User: The target is a putative pterin-4-alpha-carbinolamine dehydratase from the Terrabacteria group: MAKLEESEILSALKEKIKGWEHTGDEIKKVYNFKDFNASIKFVNNLAGIAESMSHHPDIKIQYNKVTLNLSTHDEGGITSKDIKLAQKADEISS

The starting minibinder is: MAKKFSDEEKRLRRLLWYIYLKIMLKKALKKAKKGKPPDIEVSIPASDDMDIEEFLAELEEDEEED

The two are predicted to dock like this:
Amino acid sequence: MAKLEESEILSALKEKIKGWEHTGDEIKKVYNFKDFNASIKFVNNLAGIAESMSHHPDIKIQYNKVTLNLSTHDEGGITSKDIKLAQKADEISS
Amino acid sequence: MAKKFSDEEKRLRRLLWYIYLKIMLKKALKKAKKGKPPDIEVSIPASDDMDIEEFLAELEEDEEED
Repeated sequence: MAKLEESEILSALKEKIKGWEHTGDEIKKVYNFKDFNASIKFVNNLAGIAESMSHHPDIKIQYNKVTLNLSTHDEGGITSKDIKLAQKADEISS
Repeated sequence: MAKKFSDEEKRLRRLLWYIYLKIMLKKALKKAKKGKPPDIEVSIPASDDMDIEEFLAELEEDEEED
């Protein structure tokens, strides 16, 4: 799986994963939930997706706020796996 | 510099990641029941970024506190 070029990342941010941002070699999004239980539910659902994709995010939970950072370690940047995981995270956050 | 891991180590790291996540979420829920919700912070690194030794130490520390 090949590392995405900057133009491909910008296109994905505009068309597929709105609200995500490109920071360094990663893409990042902060989700705000109603309460802590909603944050936990989101992270548990995301973990199942990460397992099915064999691709795992960096996750930080601050009570009702969940921050995700995605990158592909072996490629040293962002790949289509990161974009797909971001799309699925957006789907389950609603 | 990212460290390259064998396929076997990557699989192990992915399994440990899931276990760590579940344990850390359980710890956080226990702390929420004790009335400290604003101080709750959980960090779960990507599987390739985990420090295995530190991960195991964290799990032992929490188990003994409860």

Where does it sit?

Model: The binder's first helix lies across the target's helical surface from F36 to E51, reaching H56 and D74. Its strand pairs with the target's around I59 and I61. All structures and outcomes here are computed, not measured.

User: What do A32->V and P45->Y do?

Model: A32 rests against target F36, and P45 grazes target P57 and D58. The modelled interface deteriorates. Both replacements keep those contacts, and binder A46 gains a backbone hydrogen bond to target D58. Losing proline's rigidity may hurt, as may binder D49 approaching the like-charged D58.

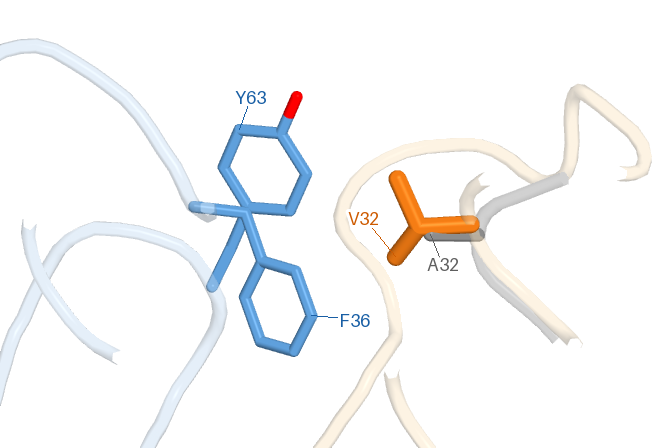
A32->V near target F36 and Y63, with the old side chain gray, the new orange and target residues blue. Here and below, any dashes link polar atoms that lie close in one sampled model; a bond that most other predictions lack is treated as absent in the text.

User: And I40->E with E41->L?

Model: Binder I40 contacts target F36 and pairs backbones with Y63; E41, on the strand, touches target Q62 and forms a salt bridge with K60. The modelled interface holds steady. E40 only brushes target I61 and Q62, while L41 still touches K60, so the lost interactions seem dispensable.

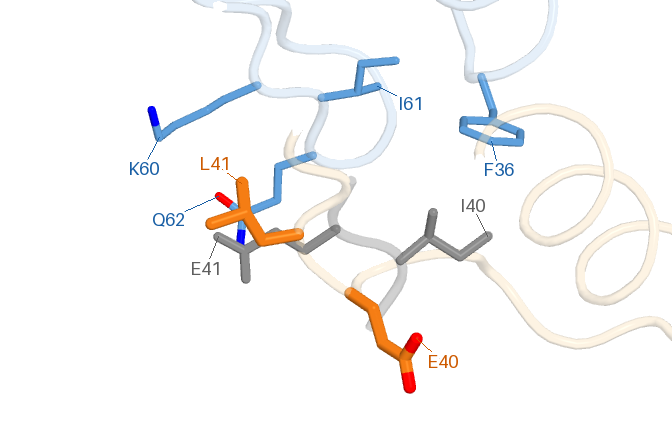
I40->E and E41->L beside target F36, K60, I61 and Q62.

User: What about M1->S and P38->K?

Model: Neither loop residue has a stable target contact. The modelled interface improves, making this design the current lead. S1 grazes target H73, K38 grazes target Y63, and binder A28 leaves target F36, which hardly explains the gain.

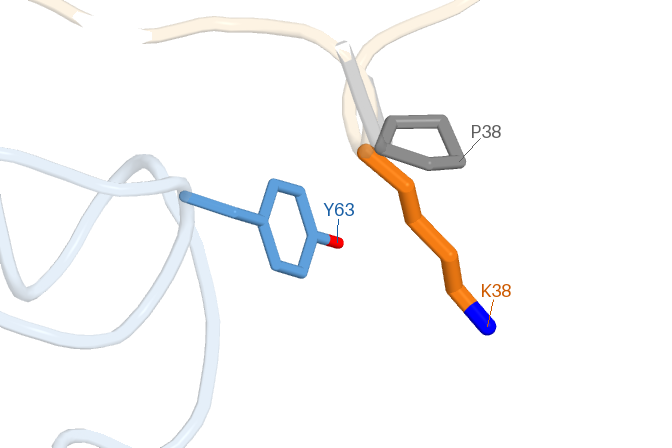
P38->K near target Y63.

User: How do A46->T and D48->E fare?

Model: In the loop after the strand, A46 skims target H56, P57 and D58, while D48 contacts target H73 near the acidic D74. The modelled interface is essentially unchanged. T46 settles against target D58 and H73, and E48 preserves both the contact and the likely repulsion.

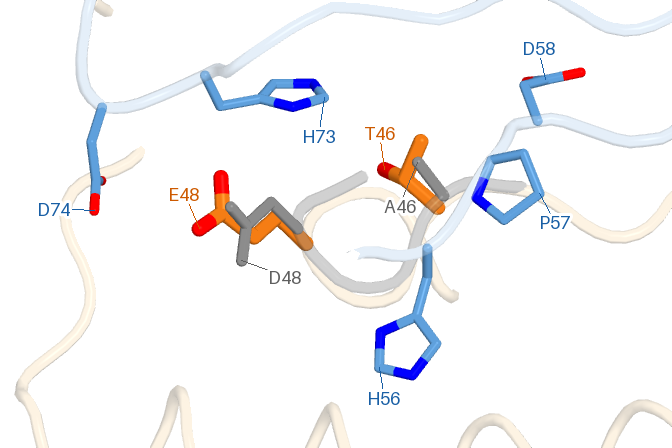
A46->T and D48->E near target H56, P57, D58, H73 and D74.

User: And K3->T with P45->L?

Model: K3 brushes target H73, and P45 brushes target P57 and D58. Here the modelled interface deteriorates, despite new backbone hydrogen bonds from T3 to target H73 and from A46 to target D58. Proline's loss is again a plausible cause.

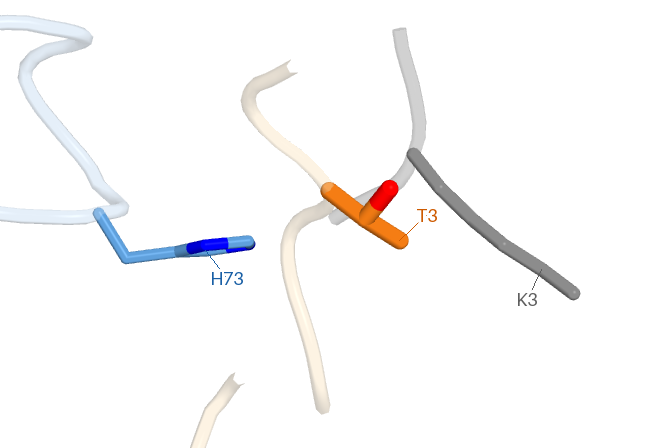
K3->T beside target H73.

User: What happens with K10->D and I40->F?

Model: K10, on the helix, forms a salt bridge with target D74; binder I40 meets target F36 and Y63. The modelled interface deteriorates sharply. D10 loses the bridge, while F40 contacts target F36 and I61 without the Y63 backbone bond. Losing that bond is tolerated in the I40->E design, so charge reversal or phenylalanine's bulk is the likelier cause.

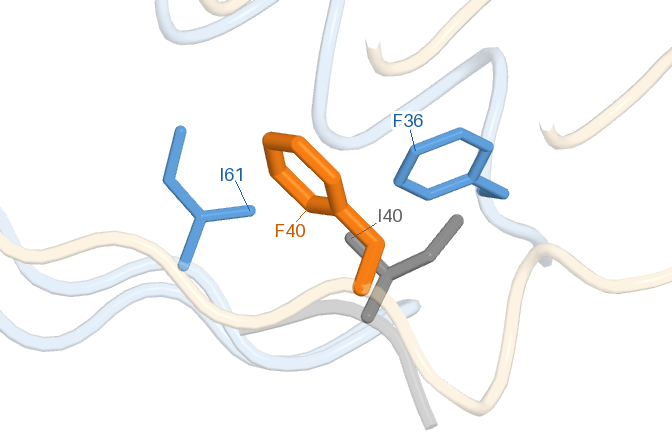
I40->F near target F36 and I61.

User: Suppose K3->T comes with D48->Y?

Model: Both original residues lie by target H73, K3 only marginally. The modelled interface stays level. T3 now contacts target D74, while Y48 and binder D49 contact H73. This tolerance points toward P45->L as the trouble in the earlier pairing.

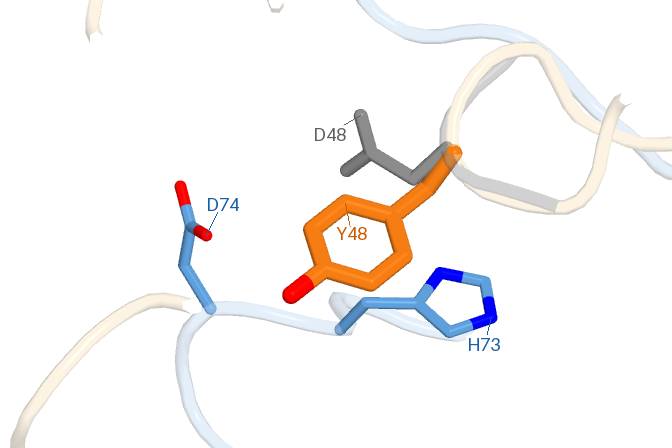
D48->Y near target H73 and D74.

User: What of L21->M and D48->L?

Model: L21, on the helix, sits against target V43 and A47, and D48 against target H73. The modelled interface changes little. M21 covers the same nonpolar patch, probably as an adequate substitute. L48 loses target contact, and binder S47 leaves target H56.

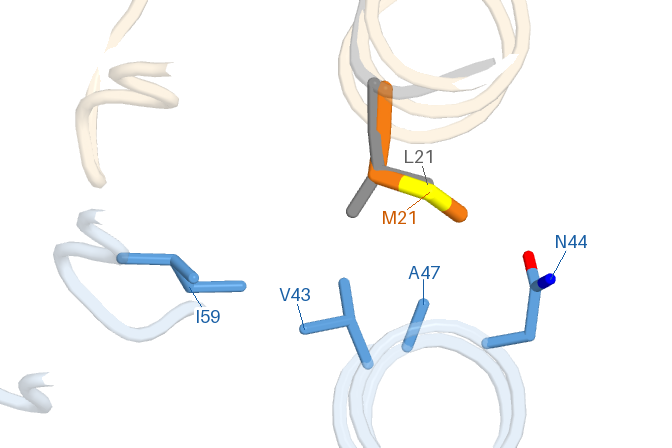
L21->M among target V43, N44, A47 and I59.

User: And W17->E with V42->W?

Model: W17 reaches from the helix to target A47, A50, H56, P57 and I59; V42 touches and pairs backbones with target I61. The modelled interface deteriorates greatly, and no reliable pose emerges. A charge in a largely nonpolar pocket, crowding at the strand, or both could be responsible.

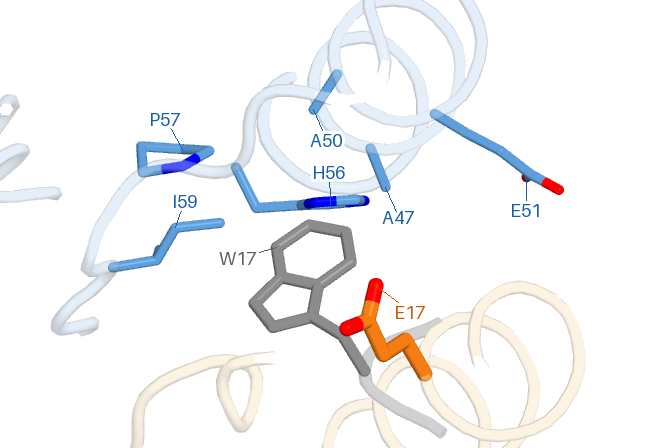
W17->E with target A47, A50, E51, H56, P57 and I59.

User: How about Y18->W and P45->K?

Model: Y18 lies against target A47 and E51, and P45 skims target P57 and D58. The modelled interface deteriorates. W18 adds target G48, binder L21 loses target A47, and K45 remains peripheral. As with both other proline replacements, A46 gains its backbone bond to target D58, suggesting an unfavorable loop rearrangement.

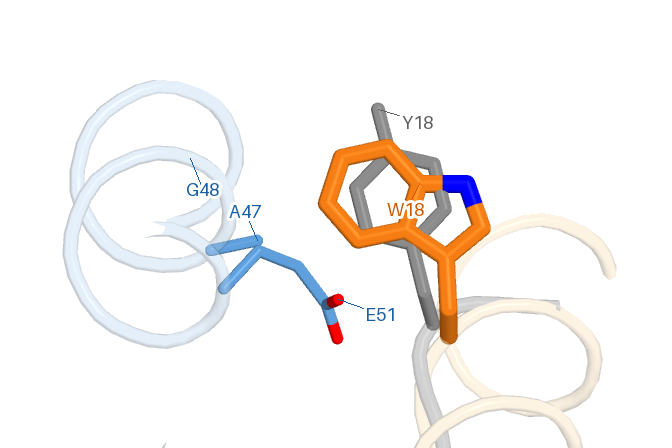
Y18->W beside target A47, G48 and E51.

User: What do K3->Y and K10->R give?

Model: K3 grazes target H73, and K10 bridges to target D74. The modelled interface is about the same. Y3 rests on H73 with a backbone hydrogen bond, and R10 keeps the salt bridge, so either positive side chain seems to serve.

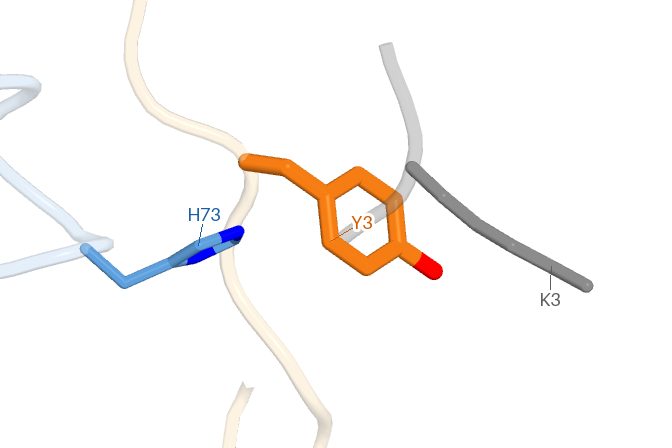
K3->Y near target H73, with the old binder overlaid on the new pose.

User: And R14->E with L25->I?

Model: On the helix, R14 contacts target S54 and H56, and L25 contacts target V43. The modelled interface holds. E14 keeps both partners, suggesting that charge matters little there, and I25 shifts to target I40, another nonpolar residue.

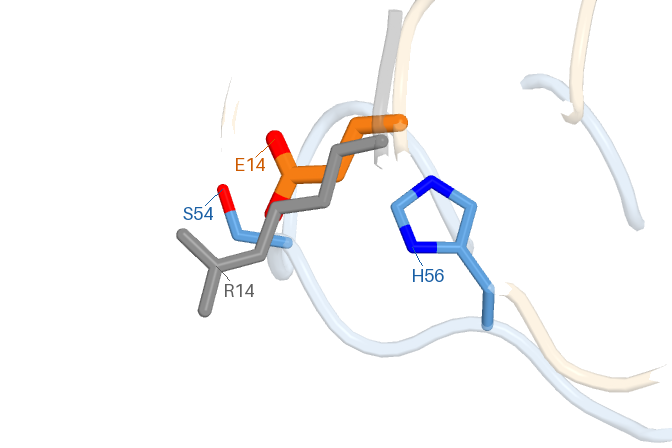
R14->E beside target S54 and H56.

User: What about K3->R and K38->R?

Model: These lysines lightly touch target H73 and Y63, respectively. No real change appears in the modelled interface. The arginines lie more fully against the same rings, so extra contact at these edges apparently adds little.

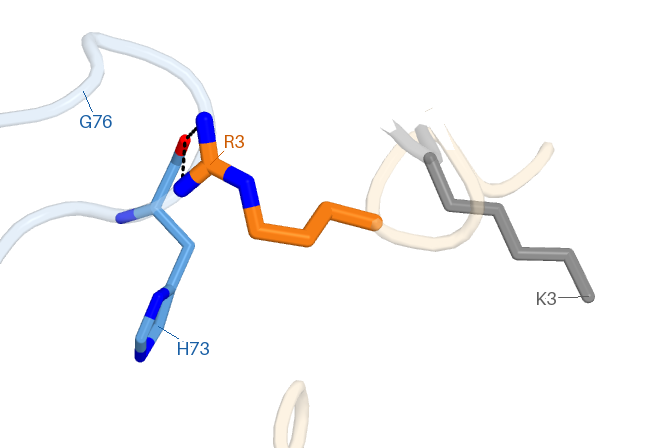
K3->R near target H73 and G76.

User: How do W17->Y and A46->L fare?

Model: W17 occupies the pocket between the target's helix and strand, and A46 skims target H56 through D58. The modelled interface deteriorates severely. Y17 keeps target H56 and hydrogen-bonds to the P57 backbone, but loses A47, A50 and I59. L46 contacts target P57 and D58, while binder S47 leaves H56. Lost nonpolar coverage could explain both W17 designs, though neither isolates that position.

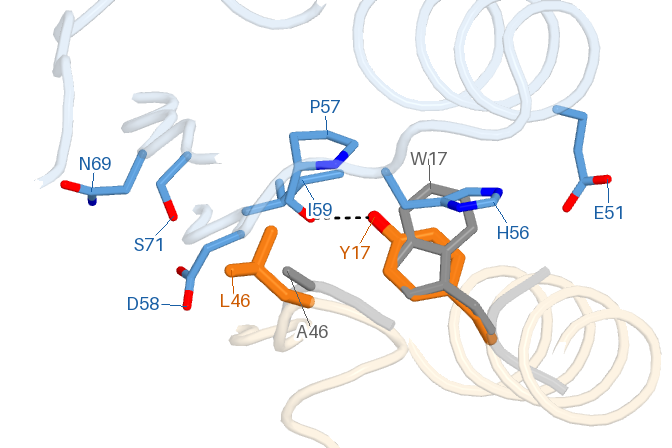
W17->Y and A46->L around target H56, P57, D58 and I59.

User: And Y18->K with S47->A?

Model: Y18 touches target A47 and E51; S47 touches and hydrogen-bonds to target H56. The modelled interface remains comparable. The new alanine retains contact without the bond. K18 forms a salt bridge with E51, perhaps offsetting contacts lost by binder W17, L21 and K22.

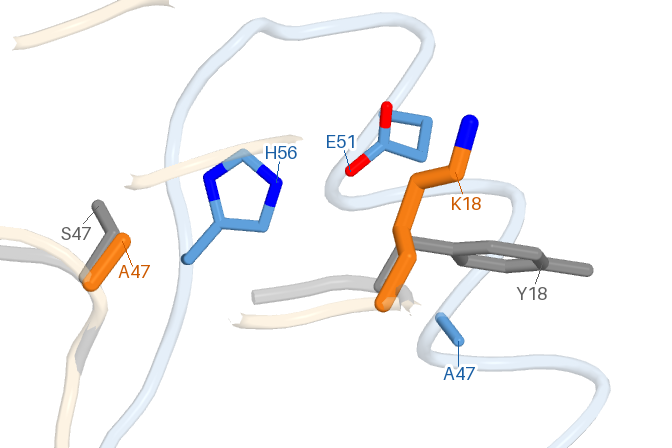
Y18->K and S47->A near target A47, E51 and H56.

User: What happens with P37->A and S47->P?

Model: P37 rests on target Y63, and S47 hydrogen-bonds to target H56. The modelled interface improves, and this design becomes the current lead. A37 and P47 keep those partners, without the hydrogen bond, and binder A28 regains target F36. Proline may stiffen its loop usefully, but either mutation could be responsible.

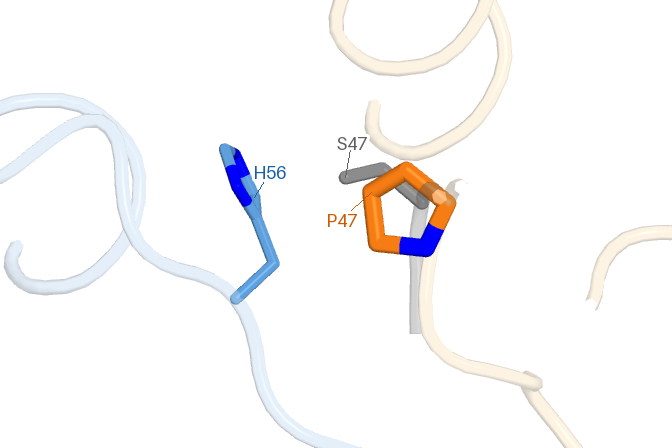
S47->P beside target H56.

User: Which design is best overall?

Model: The current lead carries M1->S, P37->A, P38->K and S47->P, and its confidently modelled interface improves greatly on the start: SAKKFSDEEKRLRRLLWYIYLKIMLKKALKKAKKGKAKDIEVSIPAPDDMDIEEFLAELEEDEEED

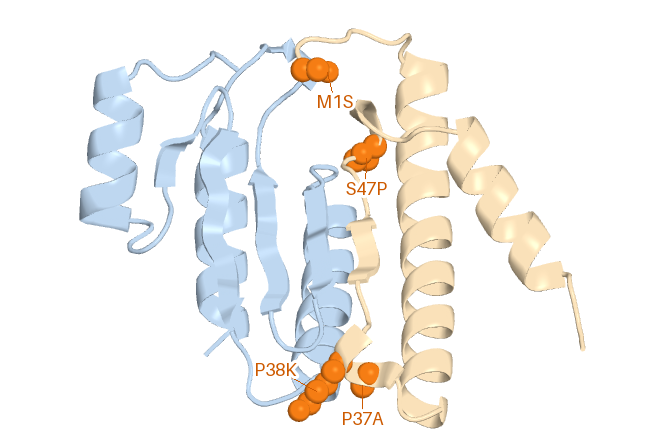
The final complex, with the target pale blue, the binder pale orange and mutated side chains as orange spheres.

User: What does this target want from a binder?

Model: The predictions favor a helix with tryptophan at 17, nonpolar side chains at 21 and 25 around target V43, and lysine or arginine at 10 facing target D74. Binder alanines 28 and 32 cover target F36, while V42 and I44 pair backbones with target I61 and I59. In the loops, they favor keeping P45, along with the combinations S1 with K38 and A37 with P47. Binder positions 3, 14, 41 and 48 appear tolerant.

Because the mutations come in pairs, individual blame is inferred, but the predictions argue against an acid at 10, a smaller or charged residue at 17, replacing P45, and possibly bulky aromatics at 40 or 42.